# Exploring a nanobody interface with glutathione S-transferase

The target was glutathione S-transferase from Rhynchospora.

Target sequence: MLQEAREAFKTLEQALGSKNFFGGDQIGYLDLAIGWYAFWIPIYEEIESVSIVDNKNAPLLKAWFAKILDVDMIKTSLPPRDKVYEFSKHLQAHWRNASPLK

Starting nanobody (numbered sequentially, like the target, rather than by an antibody scheme): EVQLVESGGGLVQAGGSLRLSCVASGIPLELFPTAWYRQPPGNERDWVATIAGQLPIYADSVKGRFTVSRDNAKNTLYLQMNSLEPEDTATYYCWDMMFDIWGQGTLVTVSS

Here is the predicted structure of the unmutated complex.
């Protein structure tokens, strides 16, 4: 499960390559669609005390997290971090007990 | 427990309008991204629109005709579909990015 997540993000890093954004030099639709993960993954990592996207596993994607969160359109549309953190904390037991059922 | 339930599908003539609803329980939609997908008969599921926080994002094929919105008090996601075309015929699903959970779908049929 954790290893599968790391493999998926390595694949995403390879798709990003050396580009600034998935859209190239400018933000494209994929950057908008998955930009929320740049906000949430660090929260999940903090709650679970794990590392999924780091400088060893996916350094280019980690750098992209910082870049995409600094884009004004993304920055102003995000929900409050503390509310997302607190709700995600509430779900922690659910995550640990979740099965592959729907 | 997180659940998503779509409704509002039906038969509509080309050029018509329809509004789909997706009621969520167990997760506040205002905090996490939610999306609409559609699966035309005999085809793969296609992305339609996403709303993340206050940012709506649309596929090119529906831009200008469809509007995604959310009512936080009802924890409900909407898809307003205008200027419907026969190519919009599909089962429409809402999807929660946080839990990778889908609703059961609601069928939209657009007749020519």
């Amino acid at each position: 499960m954790l290893q599968e997540a790391r493999e998926a993000f390595k694949t995403l890093e390879q798709a990003l390559g050396s580009k600034n954004f998935f859209g190239g030099d400018q933000i494209g639709y994929l950057d908008l669609a998955i930009g929320w993960y740049a906000f949430w993954i660090p929260i999940y990592e903090e709650i679970e005390s794990v590392s999924i996207v780091d400088n060893k596993n996916a350094p280019l994607l980690k750098a992209w997290f910082a870049k995409i969160l600094d884009v004004d359109m993304i920055k102003t549309s995000l929900p409050p971090r503390d509310k997302v953190y607190e709700f995600s904390k509430h779900l922690q037991a659910h995550w640990r007990n979740a099965s592959p059922l729907k | 427990e997180v659940q998503l339930v779509e409704s509002g599908g039906g038969l509509v003539q080309a050029g018509g309008s329809l509004r789909l609803s997706c009621v969520a329980s167990g997760i506040p939609l205002e905090l996490f991204p939610t999306a609409w997908y559609r699966q035309p008969p005999g085809n793969e599921r296609d992305w339609v629109a996403t709303i993340a926080g206050q940012l709506p994002i649309y596929a090119d094929s529906v831009k200008g005709r469809f509007t995604v919105s959310r009512d936080n008090a009802k924890n409900t996601l909407y898809l307003q579909m205008n200027s419907l075309e026969p190519e919009d015929t599909a089962t429409y699903y809402c999807w929660d990015m946080m839990f990778d959970i889908w609703g059961q779908g609601t069928l939209v049929t657009v007749s020519s």

All structures and binding effects described here came from computation rather than laboratory measurement.

## 1. F32N

The first candidate replaced the binder's Phe32, a CDR1 residue that lay against the target's Trp36, Val84 and Phe87. The change was computed to be unfavorable, and no reliable binding pose emerged. Asparagine is small and polar, so it probably could not replace a phenyl ring among these nonpolar neighbors. The starting design remained the incumbent, the best design so far.

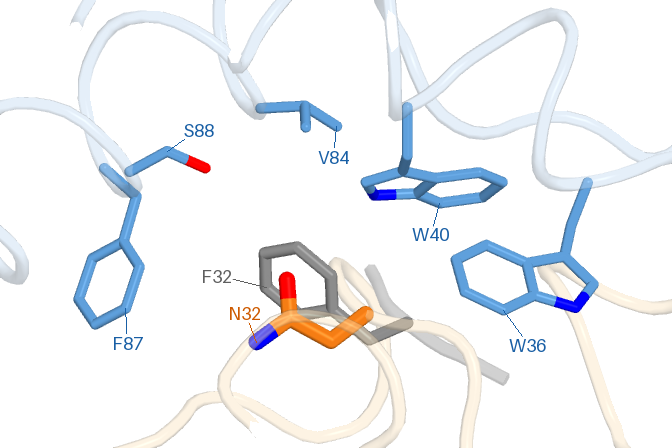
F32N near the target's Trp36, Val84 and Phe87, with the old side chain in gray, the new one in orange and target residues in blue. Dashes in these pictures mark polar contacts in a single prediction; a bond that most other predictions lack is treated as absent in the text.

## 2. P33W

Next along CDR1, the binder's Pro33 rested on the target's Trp36. Substituting tryptophan was computed to be unfavorable, and the candidate was dropped. Its placement on the target was uncertain. Proline is compact and restricts the backbone, so the change may have cost both a close fit and the loop's shape.

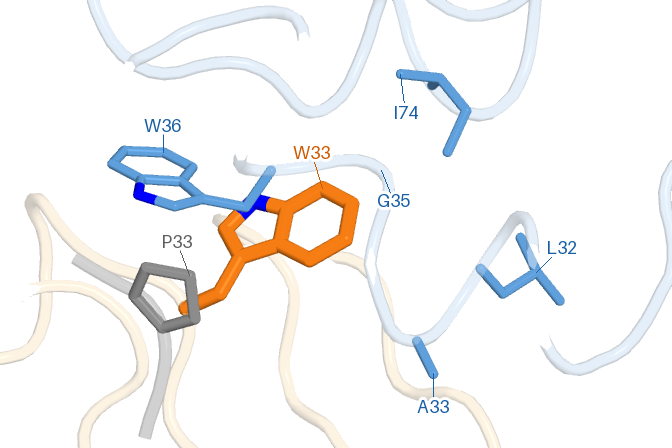
P33W with the target's Leu32, Ala33, Trp36 and Ile74.

## 3. P28F

The binder's Pro28, also in CDR1, touched the target's Phe87. Phenylalanine in its place was computed to be unfavorable and was not kept. The model gave no dependable pose, and thus no evidence that the aromatic rings stacked. Here too, proline may have helped to organize the loop.

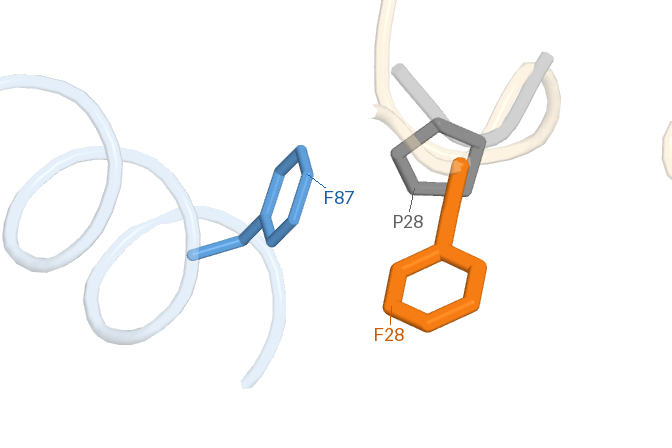
P28F beside the target's Phe87.

## 4. L55R

In CDR2, the binder's Leu55 met the target's Met73. The change to arginine was computed to be unfavorable, leaving the incumbent in place. The complex could not be modelled with confidence. A plausible reason is that a charged group is costly to shield from water, and a methionine neighbor offers little in return.

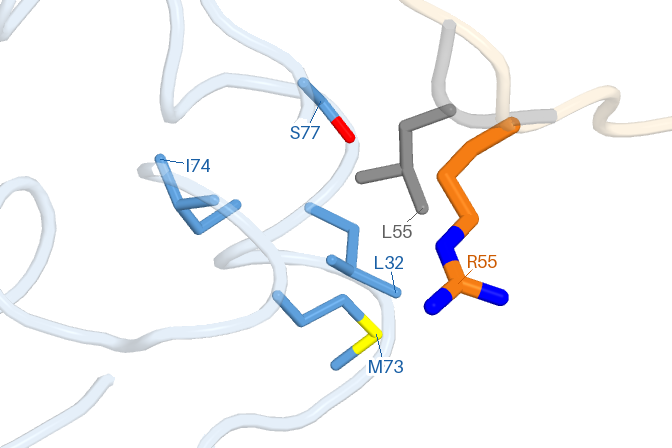
L55R near the target's Leu32, Met73, Ile74 and Ser77.

## 5. L31S

The binder's Leu31 in CDR1 nestled against the target's Lys83, Val84 and Phe87. Serine here was computed to be unfavorable and was discarded. No trustworthy pose was found. Serine probably lacked the reach and nonpolar surface to cover this patch, where even the lysine offers a hydrocarbon stem.

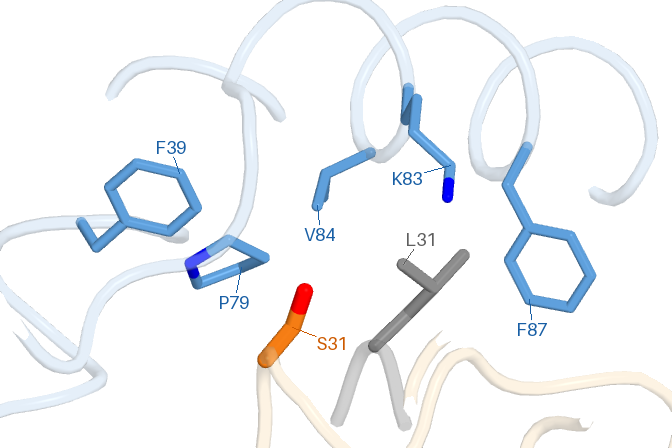
L31S with the target's Lys83, Val84 and Phe87.

## 6. L55M

This candidate exchanged the binder's Leu55, the partner of the target's Met73, for methionine. The change was computed to be about neutral, so leucine stayed. Met55 touched the target's Ile74 instead, while the binder's Phe32 traded the target's Trp36 for Trp40. A flexible nonpolar chain of similar size apparently exchanged contacts for others of similar value.

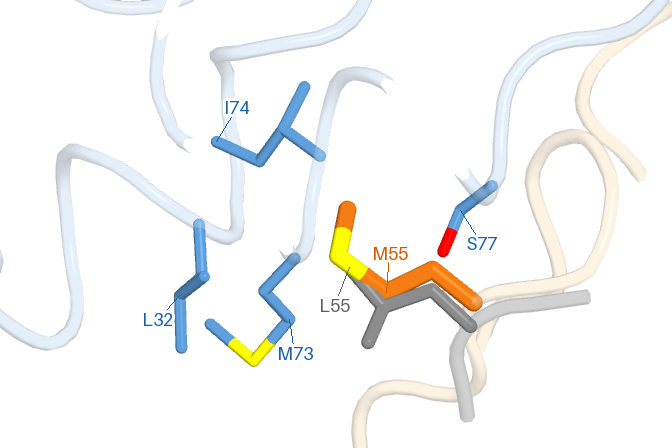
L55M among the target's Leu32, Met73, Ile74 and Ser77.

## 7. F32Y

Tyrosine added a hydroxyl to the binder's Phe32, whose ring contacted the target's Trp36, Val84 and Phe87. This was computed to be favorable, and the candidate became the incumbent.

Tyr32 retained contact with Phe87 and formed hydrogen bonds to both the backbone and side chain of the target's Ser88. Its contacts with Trp36 and Val84 were absent from this model, as was that between the binder's Ile27 and Phe87. The hydrogen bonds likely outweighed these losses. A hydroxyl can pay its way at a nonpolar surface when the ring delivers it to a polar partner.

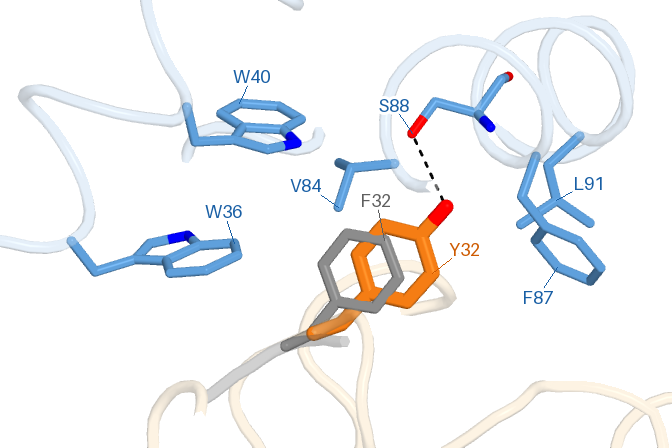
F32Y with the target's Trp36, Val84, Phe87 and Ser88.

## 8. P33E

With Tyr32 in place, the binder's Pro33, adjoining the target's Trp36, was changed to glutamate. The result was computed to be strongly unfavorable, and proline was retained. No convincing pose was obtained. As with tryptophan, losing proline's shape and backbone restraint may have mattered, and a negative charge beside an indole ring could have added to the cost.

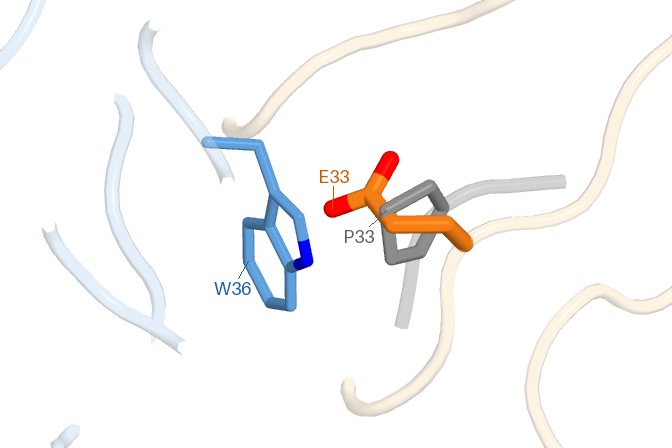
P33E near the target's Trp36, with the variant laid onto the earlier design's pose.

## 9. M97W

In the incumbent's CDR3, Met97 lay against the target's Trp36 and Tyr37. Tryptophan at this position was computed to be favorable and was carried forward alongside Tyr32.

Trp97 kept those contacts, extended to the target's Trp40 and Pro100, and hydrogen-bonded to Tyr37. The broad, rigid indole probably covered this aromatic surface more fully than methionine could, while its ring NH supplied a hydrogen bond donor that methionine's side chain lacks.

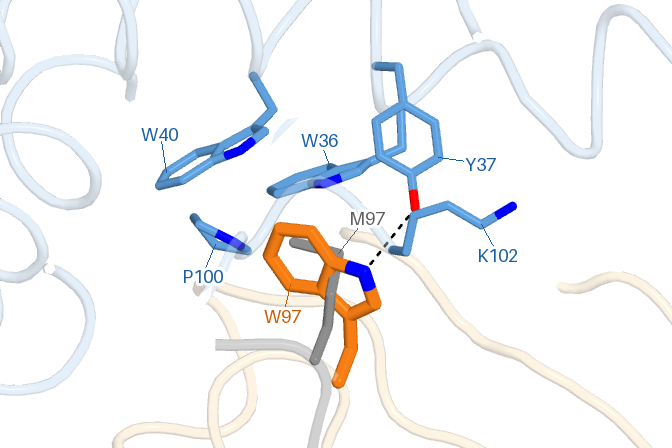
M97W with the target's Trp36, Tyr37, Trp40, Pro100 and Lys102.

## 10. A52V

The binder's Ala52 in CDR2 also touched the target's Trp36. Enlarging it to valine was computed to be favorable, giving an incumbent with Tyr32, Val52 and Trp97.

Val52 still contacted Trp36, while the binder's Leu55 lost touch with the target's Leu32, and the binder's Ile57 with the target's Ala33. These contacts alone did not explain the gain. Valine's extra methyl groups may simply have filled the space beside the tryptophan more snugly.

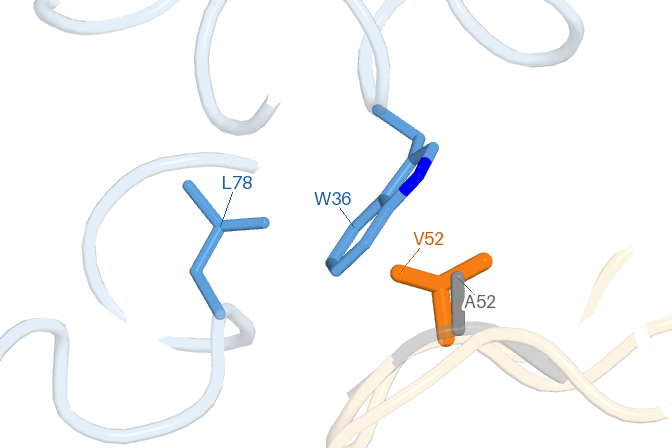
A52V beside the target's Trp36 and Leu78.

## 11. Y32I

In the incumbent, Tyr32 touched the target's Trp36 and Phe87 and hydrogen-bonded to Ser88. Replacing it with isoleucine was computed to be strongly unfavorable, so tyrosine stayed. The candidate could not be placed reliably. Isoleucine has neither ring nor hydroxyl, and together with the asparagine result this suggested that the site needed aromatic shape and reach, beyond hydrophobicity or polarity alone.

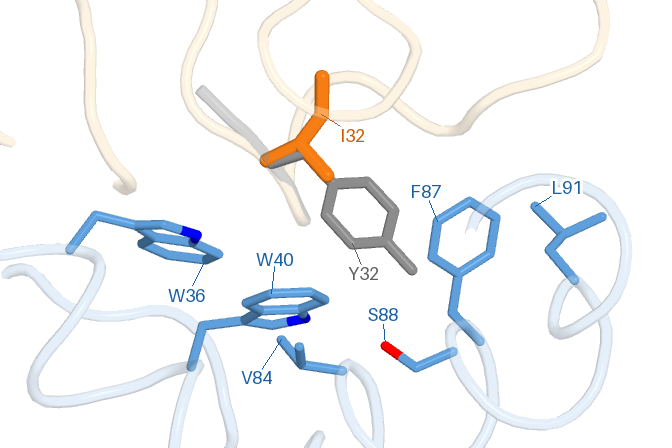
Y32I near the target's Trp36, Phe87 and Ser88.

## 12. L55F

Phenylalanine was put in place of the binder's Leu55, which still leaned on the target's Met73. This change was computed to be unfavorable and was set aside.

Phe55 reached the target's Leu32 and Ser77 as well as Met73, but in CDR3 the binder's Phe99 lost the target's His94. The rigid ring may have nudged the whole binder out of position, which would explain why broader local contact did not help.

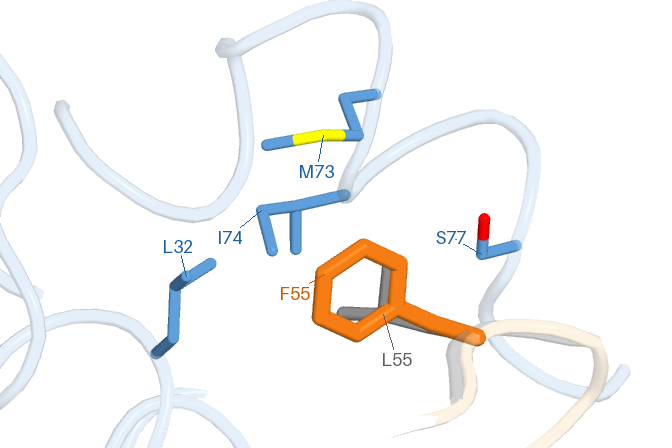
L55F with the target's Leu32, Met73, Ile74 and Ser77.

## 13. L55P

Another candidate swapped the binder's Leu55, next to the target's Met73, for proline. It was computed to be unfavorable, and the incumbent stood.

Pro55 contacted the target's Leu32, Met73 and Ile74, and the binder's Ile57 regained the target's Ala33. However, the binder's Gln54 lost its contact with the target's Ser77, including a hydrogen bond between their backbones, and the binder's Trp97 lost a contact with the target's Lys102. Proline's restricted backbone likely reshaped CDR2 at the expense of that bond.

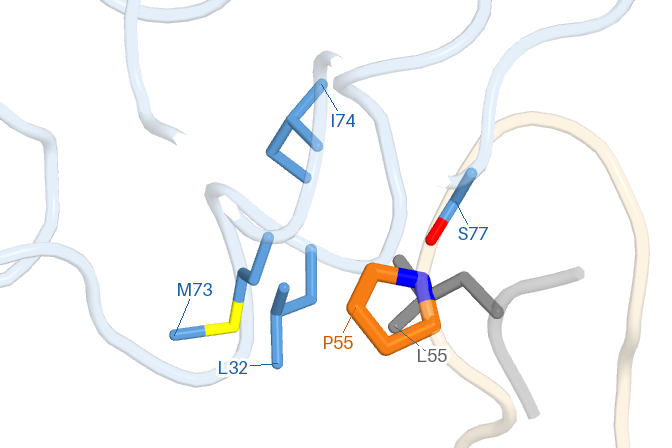
L55P near the target's Leu32, Met73, Ile74 and Ser77.

## 14. Y58M

The binder's Tyr58 in CDR2 only grazed the target's Tyr29. Changing it to methionine was computed to be essentially neutral, and the change was not adopted. Met58 made no consistent contact with the target. This peripheral position probably contributed little with either side chain.

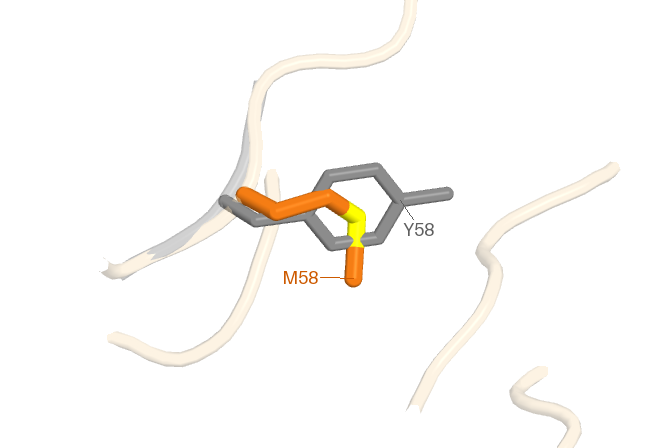
Y58M, with no target residue close enough to be drawn.

## 15. P33M

Methionine was tried at the binder's Pro33, which continued to sit against the target's Trp36. The change was computed to be strongly unfavorable and was rejected. The bound arrangement was left uncertain. Because methionine is uncharged and flexible, the result suggested that glutamate's charge and tryptophan's rigid bulk had not been the only problems.

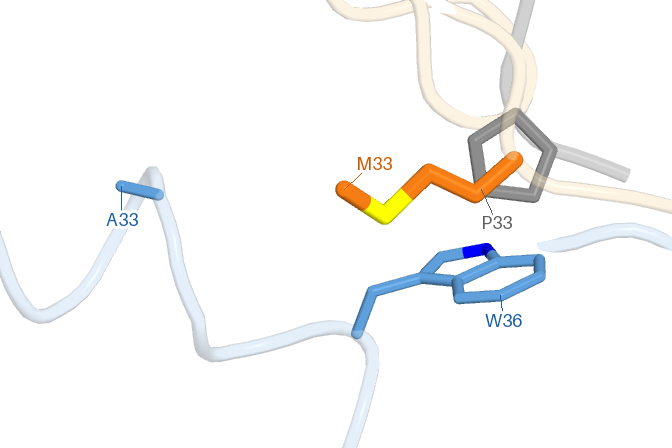
P33M beside the target's Ala33 and Trp36.

## 16. I57F

The binder's Ile57 in CDR2 rested against the target's Tyr29 and Leu32. A phenylalanine there was computed to be unfavorable, so isoleucine was kept.

Phe57 preserved those contacts and added the target's Ala33. Meanwhile, the binder's Leu55 moved from the target's Met73 to Ser77, and the binder's Phe99 lost the target's His94. As with L55F, a ring in this part of CDR2 seemed to disturb the fit elsewhere.

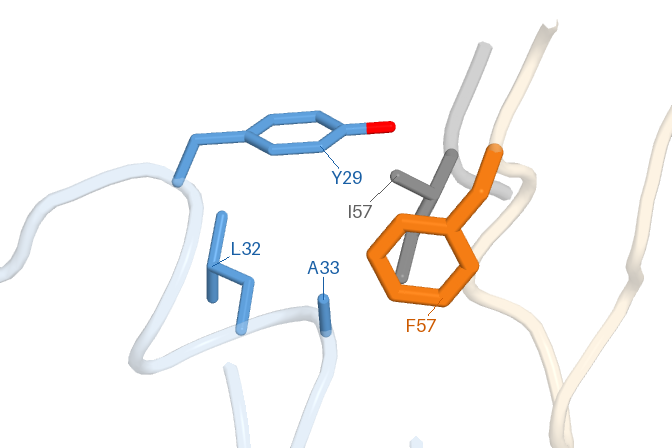
I57F with the target's Tyr29, Leu32 and Ala33.

## 17. P33I

This candidate put isoleucine at the binder's Pro33, against the target's Trp36. It too was computed to be strongly unfavorable and was dropped, with no credible pose to inspect. Aromatic, charged, flexible and branched replacements had all fared worse than proline. All were larger and all lacked its backbone ring, so crowding and loss of loop shape could not be told apart.

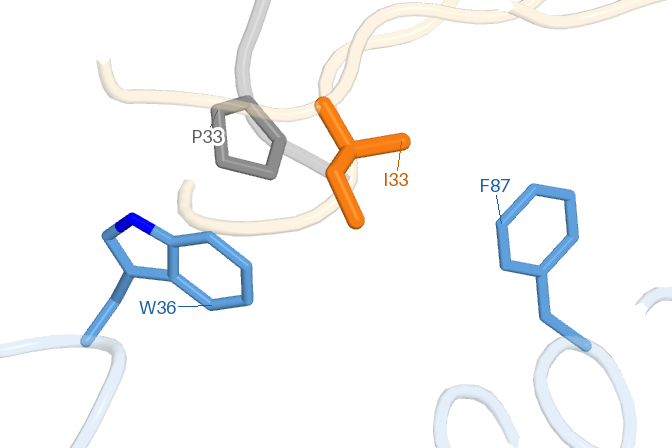
P33I near the target's Trp36 and Phe87.

## The resulting design

The best design carried F32Y + A52V + M97W. Together, these changes were computed to be strongly favorable relative to the start, although the predicted interface was only moderately confident.

Final sequence: EVQLVESGGGLVQAGGSLRLSCVASGIPLELYPTAWYRQPPGNERDWVATIVGQLPIYADSVKGRFTVSRDNAKNTLYLQMNSLEPEDTATYYCWDWMFDIWGQGTLVTVSS

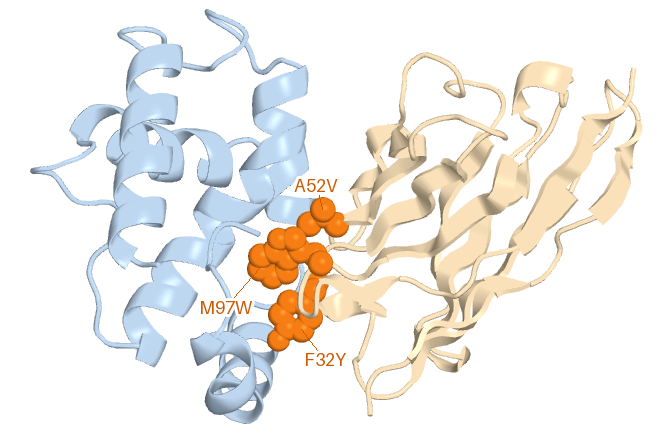
The whole final complex, with the target in pale blue, the binder in pale orange and side chains that differ from the start as orange spheres.

## What this target wants from a binder

The predictions favored close nonpolar coverage of a largely helical, aromatic surface, supported by well-placed hydrogen bonds. The target's Trp36 was central, contacted by the binder's Tyr32, Pro33, Val52 and Trp97. Position 32 did best with a ring whose hydroxyl reached the target's Ser88, position 52 with a modest branched side chain, and position 97 with a broad indole that covered the target's Tyr37 and Trp40 and hydrogen-bonded to Tyr37.

Elsewhere, the predictions favored keeping the binder's Pro28 and Leu31 against the target's Phe87. In CDR2, medium-sized nonpolar chains suited positions 55 (leucine or methionine) and 57 (isoleucine), as did a backbone that let Gln54 bond to the target's Ser77. The binder's Trp47 met the target's Tyr29, and its Met98 and Phe99 covered the area around the target's Leu91, but these positions were not varied. Position 58 appeared to matter little.

The computed results argued against replacing either CDR1 proline, shortening Leu31 to serine, removing the ring at position 32, putting arginine or proline at 55, or introducing phenylalanine at 55 or 57. Extra local contacts were not enough when the predicted fit suffered elsewhere.